The starting design was a 119-residue nanobody modelled against a 2Fe-2S ferredoxin-type domain-containing protein from Gammaproteobacteria, where it sat mostly on loops. All structures and binding effects here were computed, and none was measured.

Target sequence: MSFKAKSDGHRVIFNGADVGMFCPKTSLLENFDKYNIDIPSLCRAGKCGCCKMVLIKGQVRHGKQSALSEDELEENIVLACCAYSESDIEIELY

Starting design: EVQLVESGGGLVKPGGSLRLSCAASGFTFSIYSMFWFRQAPGKEREFVSAINPGGYINYADSVKGRFTISRDNAKNSLYLQMNSLRAEDTAVYYCVTVVRVGSKWEEYWGQGTLVTVSS

In silico complex, binder last:
């Protein structure tokens, strides 16, 4: 049996529109750059919080980050610059 | 036209304090996150602190416990209270924001204010 989603990337819905497949080995922000979708960013390293987005469905993995409060994590706020898809996701601008 | 104007920099001895201000205009200040960055001589710009519209604050590890960011939405002003200053805090400090202009996010930087921490 093949675990298709693990190695082939993940489908991403952004602001209600299907963007396509995201590579789980690169950040959400890098994937958005690939599709020419403009997401706000400054430090691009998980420190400043400029790249916040709202995760509506699915799962991400964060690398090192220090810009999200516990409340924001509970509300499914993610940092695009240091988050990586772990499943198909639906996500919106913060 | 978006404008960010920093003030309050100067020369101070180690252990001293300074308060930086940033006067903002040309955008709806209260709905955007505001940032302080700094650039020491010969180094890259580095993040210092951020405050979002909802009041959440974060700091670089190197300044936590010593620096306090705040904003006054009624005055369109951003502040940085810097206490227990060290020589390594010597830098040009920049007020920064990222604003939606049309369909794009544009970053805006002030001209900077110099902070020198020296005996």
């Amino acid at each position: 049996m093949s675990f298709k989603a693990k190695s082939d990337g993940h489908r991403v819905i952004f602001n209600g529109a299907d963007v396509g497949m995201f590579c789980p080995k690169t950040s959400l922000l890098e994937n958005f750059d690939k599709y020419n979708i403009d997401i706000p960013s400054l430090c691009r390293a998980g420190k400043c919080g400029c790249c916040k987005m709202v995760l509506i469905k699915g799962q991400v993995r964060h690398g090192k980050q220090s810009a999200l409060s516990e409340d924001e994590l509970e509300e499914n706020i993610v940092l695009a610059c240091c988050a990586y898809s772990e499943s198909d996701i639906e996500i919106e601008l913060y | 036209e978006v404008q960010l104007v920093e003030s309050g920099g100067g020369l101070v001895k180690p252990g001293g304090s300074l308060r930086l201000s940033c006067a903002a205009s040309g955008f709806t200040f209260s709905i955007y996150s505001m940032f302080w960055f700094r650039q020491a001589p010969g180094k890259e710009r580095e993040f210092v602190s951020a405050i979002n519209p909802g009041g959440y604050i974060n700091y670089a590890d190197s300044v936590k416990g010593r620096f306090t960011i705040s904003r006054d939405n009624a005055k369109n002003s951003l502040y940085l209270q810097m206490n227990s200053l060290r020589a390594e805090d010597t830098a040009v400090y920049y007020c920064v924001t990222v604003v939606r202009v049309g369909s794009k996010w544009e970053e805006y930087w002030g001209q900077g204010t110099l902070v020198t921490v020296s005996s």

Numbering runs sequentially along each chain and follows no antibody scheme. The binder's F35, F37, V96, V98 and E107 gathered around target L42, while its F47 lay against target K47 and C48. In CDR2, Y56 and N58 hydrogen-bonded to the target backbone at S69 and K47 respectively, and W105 in CDR3 did so at D38. Each design was made from the best one so far, called the reference, and compared with it.

## Design 1: A50V, N52Q, V98T

Binder A50 grazed target C48, N52 grazed target K52 and Y94, and V98 rested on target P40, L42 and C50. Set against the reference, the variant carrying A50V, N52Q and V98T had far inferior predicted binding. It could not be placed reliably on the target, and no single mutation could be blamed.

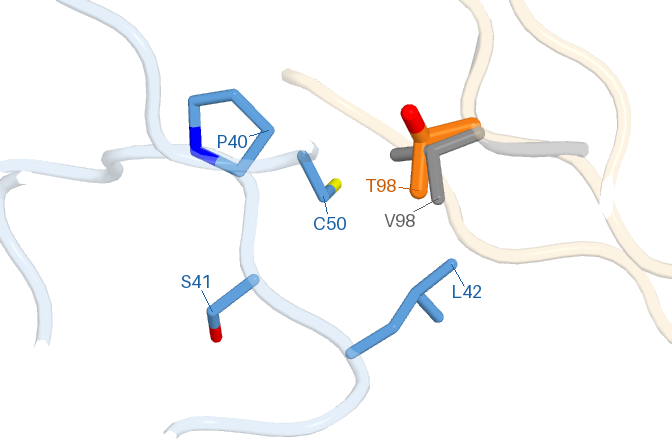
V98T near target P40, L42 and C50, with the old side chain gray, the new one orange and target residues blue. These views use one predicted model apiece and draw its polar contacts as dashes; the description keeps to bonds found in a majority of the models.

## Design 2: R100G

R100, in the binder's CDR3, only brushed target L93. Given R100G, the binder was expected to bind much as before, and the reference stood. Glycine made no lasting contact, suggesting that the arginine had contributed little.

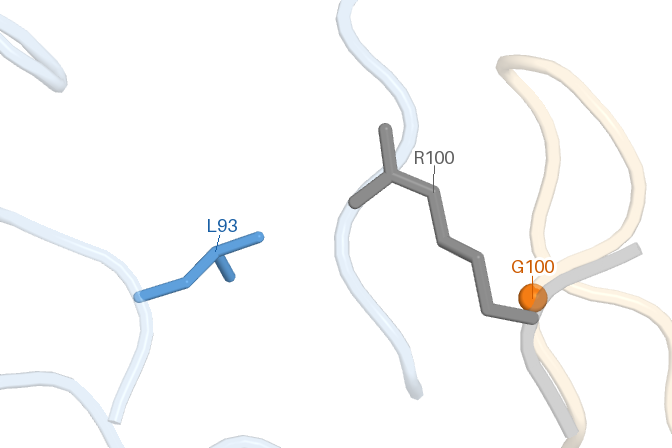
R100G beside target L93.

## Design 3: Y56M

Binder Y56 lay against target S69 and E72 and hydrogen-bonded to the S69 backbone. Introduced into the reference, Y56M produced a predicted gain in binding and was carried forward. Methionine retained only the packing against E72. The S69 bond was apparently dispensable, but the contacts did not explain the gain.

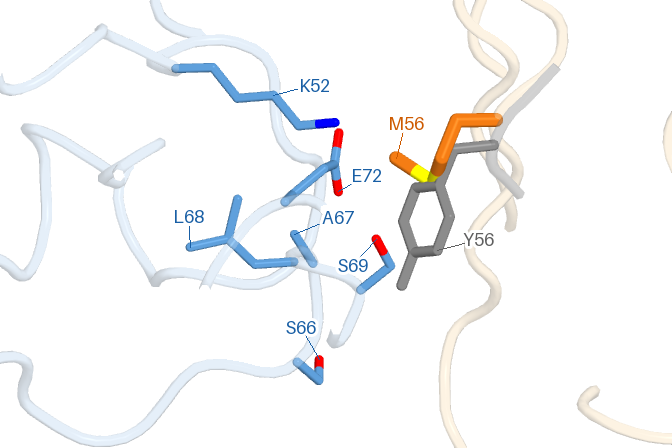
Y56M with target K52, S69 and E72.

## Design 4: N58I

Binder N58 hydrogen-bonded to the backbone of target K47 and touched A67. The N58I variant was predicted to perform worse than the reference. Isoleucine still met A67, but its side chain cannot form hydrogen bonds, so losing the link to K47 was the likely cost.

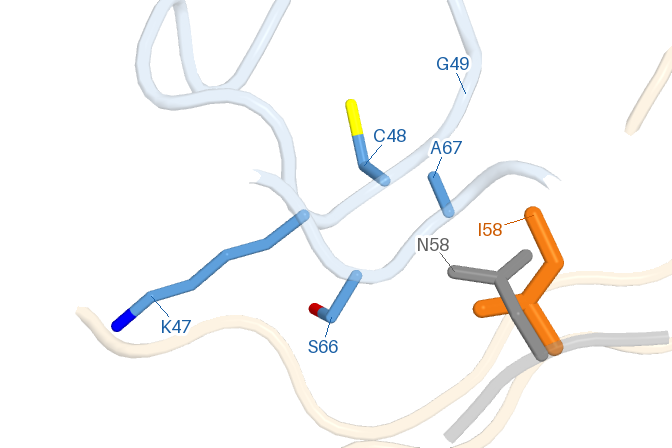
N58I with target K47, C48 and A67.

## Design 5: G54R

G54, in the binder's CDR2, had no consistent contact with the target. The G54R variant's computed binding paralleled that of the reference, and the mutation was not kept. Arginine just reached target Y94, probably too lightly to matter in this design.

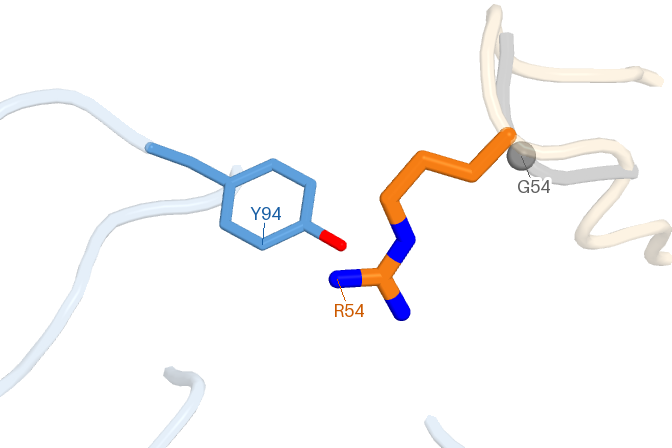
G54R beside target Y94.

## Design 6: V98A

V98, in the binder's CDR3, sat against target P40, L42 and C50. In the model, the V98A variant seemed to bind far less strongly than the reference. No dependable bound arrangement emerged. Removing two methyl groups plausibly left a gap in the hydrophobic centre of the interface.

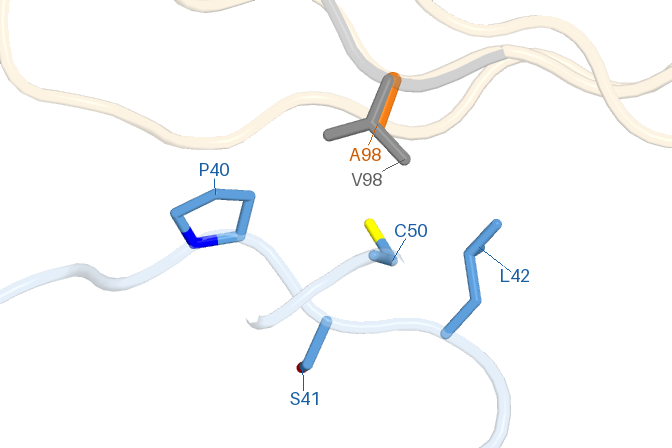
V98A laid onto the earlier design's pose, with target P40, L42 and C50.

## Design 7: A50W

A50W put a bulky indole where the binder's alanine had lightly touched target C48. Compared with the reference, its predicted binding was far inferior. The binder's placement was uncertain, perhaps because there was too little room for tryptophan beside the C48 loop.

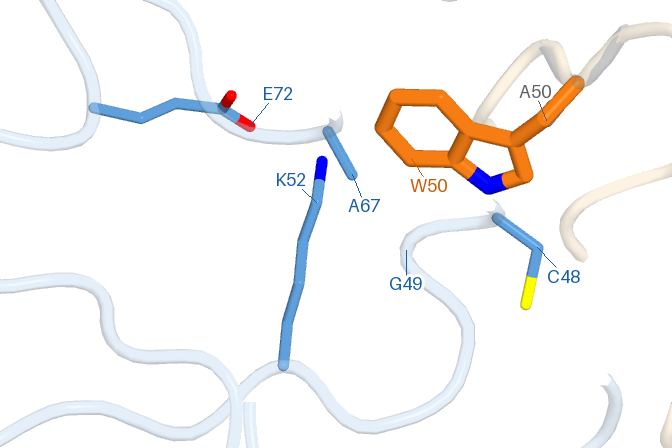
A50W laid onto the earlier design's pose, with target C48, G49 and K52.

## Design 8: V98I

V98I added one carbon to the binder valine that met target P40, L42 and C50. With this mutation, the binder was expected to bind worse than the reference. Isoleucine kept P40 and C50 but lost L42. Together with the alanine result, this suggested that shape mattered here as well as hydrophobicity.

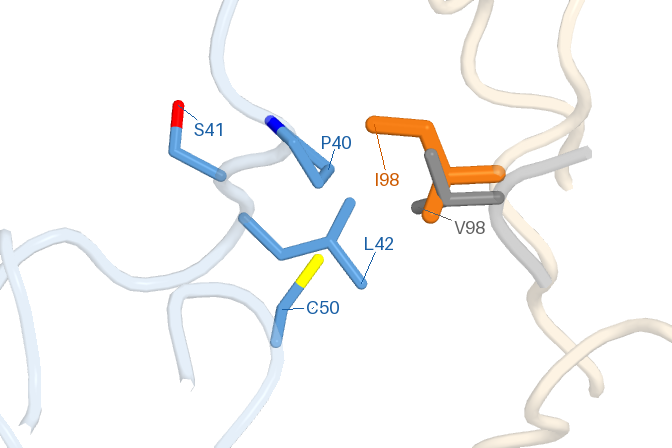
V98I with target P40, L42 and C50.

## Design 9: E107D

E107, in the binder's CDR3, leaned on target L42. Placed in the reference, E107D produced a large loss in predicted binding, and no well-defined complex was obtained. Aspartate has the same charge but is one methylene shorter, so the longer chain may have been needed to reach the leucine.

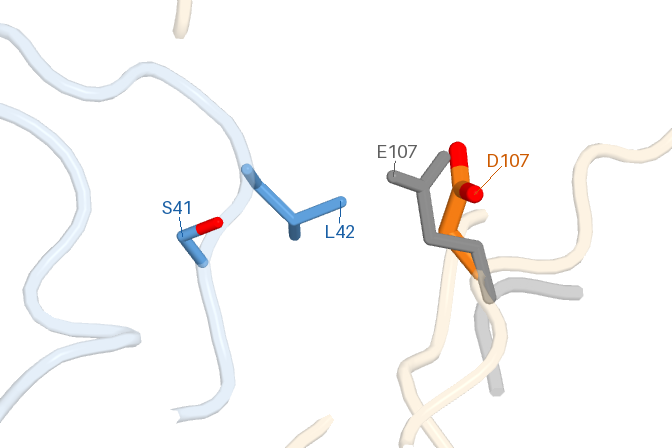
E107D with target S41 and L42.

## Design 10: F35T

F35, in the binder's CDR1, spanned target L42, C48 and C50. The F35T variant performed far worse than the reference in the predictions and yielded no trustworthy binding geometry. A small, polar threonine probably could not cover the nonpolar surface that the ring had buried.

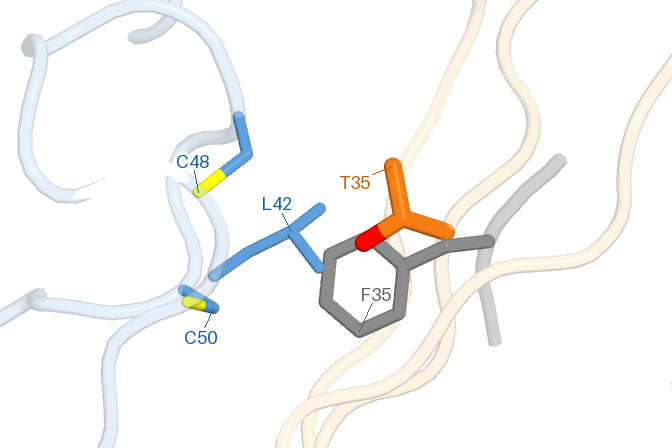
F35T with target L42, C48 and C50.

## Design 11: S33Q, G54R, M56Y

Binder S33 and G54 had no stable target contacts, while M56 touched target E72. With S33Q, G54R and M56Y together, the variant outperformed the reference in computed binding and replaced it.

Q33 hydrogen-bonded to the backbone of target G49, and R54 lay against target Y94 and hydrogen-bonded to it. The restored Y56 touched target E72 and now bonded to E75 instead of S69. G54R alone had been neutral and methionine had earlier beaten tyrosine, so the gain may have come from Q33 or from the combination.

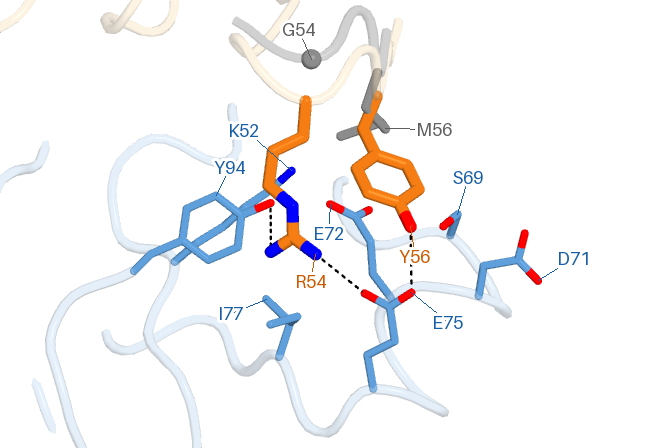
M56Y and G54R with target E72, E75 and Y94.

## Design 12: Y56R

Binder Y56 rested on target E72 and hydrogen-bonded to E75, both helical residues. The Y56R variant appeared, by prediction, to bind far less strongly than the reference. Yet arginine formed salt bridges with both glutamates, and binder W105 gained contact with target I39. These contacts did not explain the loss, though exposed salt bridges often fail to repay the cost of stripping water from their charges.

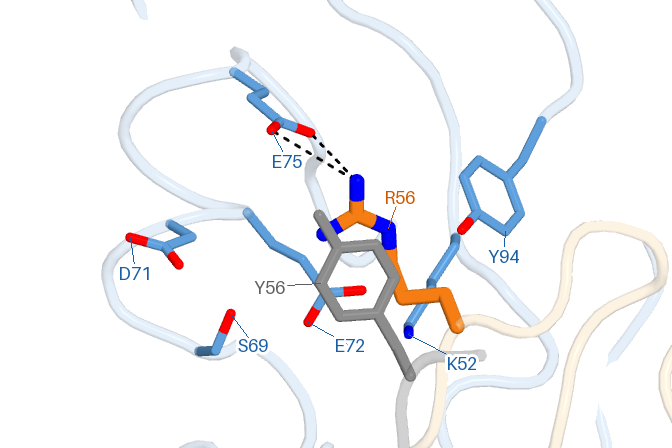
Y56R with target K52, E72 and E75.

## Design 13: N52D

In the current reference, binder N52 hydrogen-bonded to target Y94. Set against that design, the N52D variant had far superior predicted binding and became the reference. Aspartate kept the hydrogen bond, pressed against Y94 and formed a salt bridge with target K52. Adding a charge with almost no change in shape probably suited the lysine well enough to outweigh repulsion from nearby target E72.

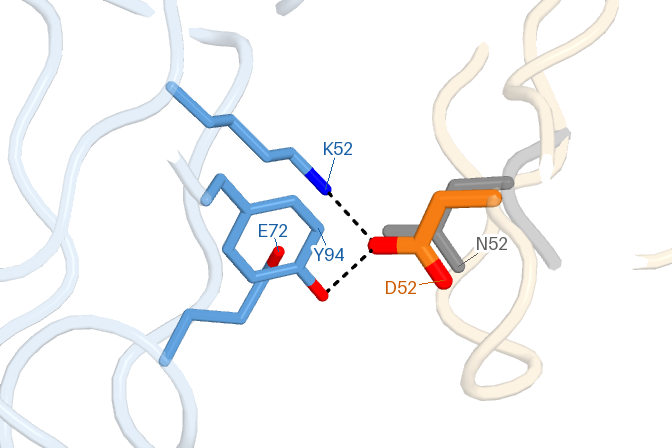
N52D with target K52, E72 and Y94.

## Design 14: Q33S, D52S, V98D

Binder Q33 bonded to target G49, D52 engaged target K52 and Y94, and V98 covered target P40, L42 and C50. Given Q33S, D52S and V98D, the binder was expected to bind far worse, and its position on the target was unresolved. A charge in the hydrophobic centre and the loss of polar links could each have contributed.

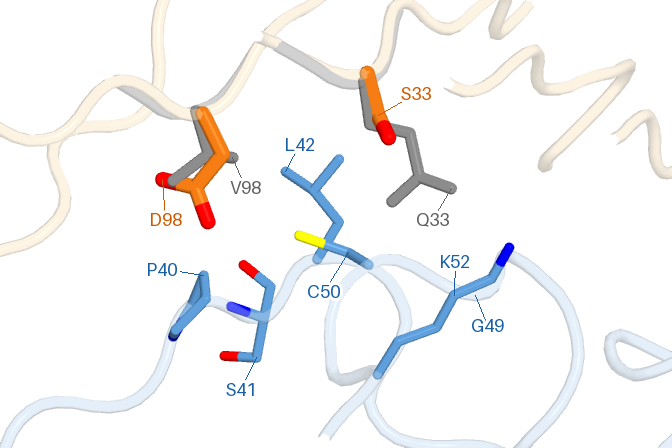
V98D and Q33S laid onto the earlier design's pose, with target P40, L42, G49 and C50.

## Design 15: N58R

Binder N58 still held the backbone of target K47 and touched A67. Introducing N58R produced a large predicted loss in binding. Arginine contacted target C48 and A67, hydrogen-bonded to the A67 backbone and formed a salt bridge with E72. Like isoleucine, however, it gave up the K47 bond, and its closeness to the positive target K52 may have added to the cost.

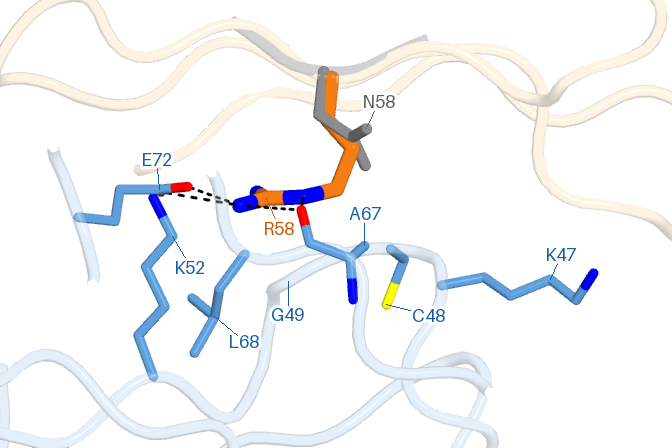
N58R with target K47, K52, A67 and E72.

## Design 16: Q33E, Y56R, V98T

Binder Q33 bonded to target G49, Y56 met target E72 and E75, and V98 lay on target P40, L42 and C50. The variant combining Q33E, Y56R and V98T was predicted to perform far worse than the reference.

E33 traded the G49 bond for a salt bridge with target K52. R56 paired with both target glutamates and bonded to Y94, with which binder D52 lost contact, while T98 touched only target L42. The new salt bridges apparently could not offset these losses, though each mutation's share was unclear.

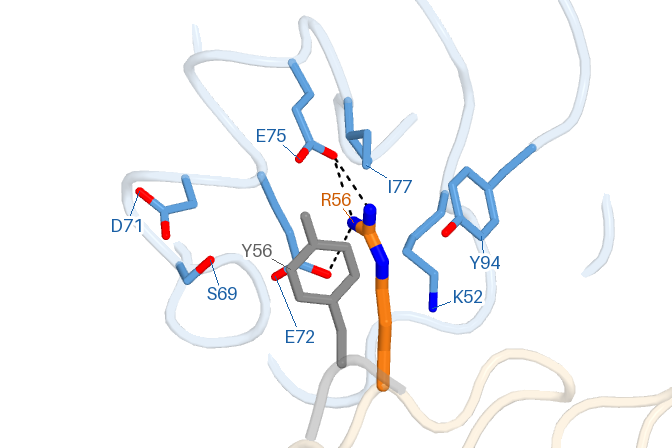
Y56R with target E72, E75 and Y94.

## Design 17: R54G, Y56R, N58D

Binder R54 engaged target Y94, Y56 met target E72 and E75, and N58 met target K47 and A67. With R54G, Y56R and N58D, computed binding fell far short of the reference.

Both G54 and the unchanged binder D52 were left without contact to Y94. R56 bonded to target S69 and paired with E72 but sat near the like-charged K52. D58 lost the K47 bond and paired with target K52 but sat near E72. Lost contacts and repulsion on this mixed-charge surface were both plausible causes.

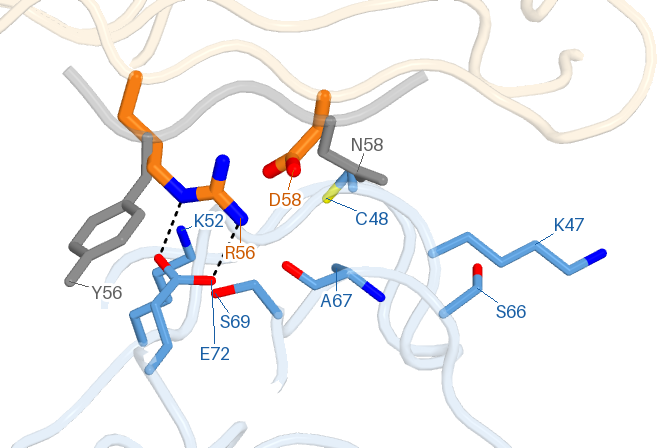
Y56R and N58D with target K47, K52, S69 and E72.

## Design 18: W105F

Binder W105 lay across target D38, I39 and P40, with a backbone hydrogen bond to D38. In the model, the W105F variant seemed to bind about as strongly as the reference, which was retained. Phenylalanine kept the bond and the D38 and P40 contacts, exchanging I39 for target L93, so a smaller ring appeared sufficient.

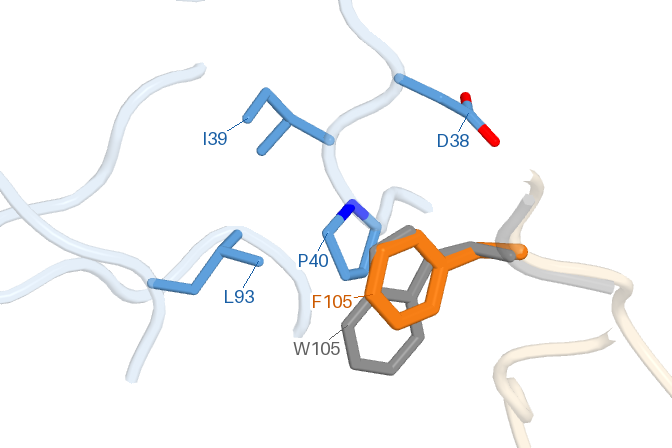
W105F with target D38, I39, P40 and L93.

## The final design and what the predictions favored

Design 13 was the best overall, with far better predicted binding than the start, from which it differed by S33Q, N52D and G54R.

Final design: EVQLVESGGGLVKPGGSLRLSCAASGFTFSIYQMFWFRQAPGKEREFVSAIDPRGYINYADSVKGRFTISRDNAKNSLYLQMNSLRAEDTAVYYCVTVVRVGSKWEEYWGQGTLVTVSS

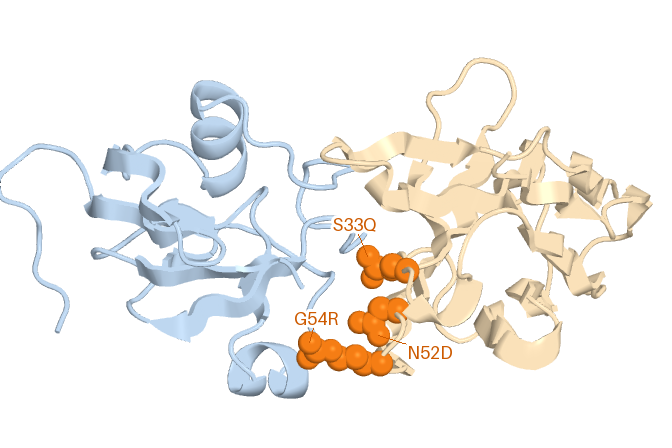
The final complex, with the target pale blue, the binder pale orange and the side chains that differ from the start as orange spheres.

The predictions favored a closely fitted, largely hydrophobic centre over target P40, L42, C48 and C50. On the binder, this meant an aromatic ring at 35, valine at 98, the full length of glutamate at 107 and a small residue at 50. Binder F37, F47 and V96 also made contact but were never varied. Either tryptophan or phenylalanine served at 105, and the side chain at 100 was dispensable.

Around that centre, they favored well-placed polar groups, chiefly binder D52 facing target K52 and Y94, and binder N58 holding the target backbone at K47. Binder Q33, R54 and Y56 were favored as a set, although methionine at 56 had done better in the starting background. The changes to avoid were resizing the central side chains, adding a bulky ring at 50 and placing arginine at 56 or 58, where new salt bridges came with much weaker predicted binding.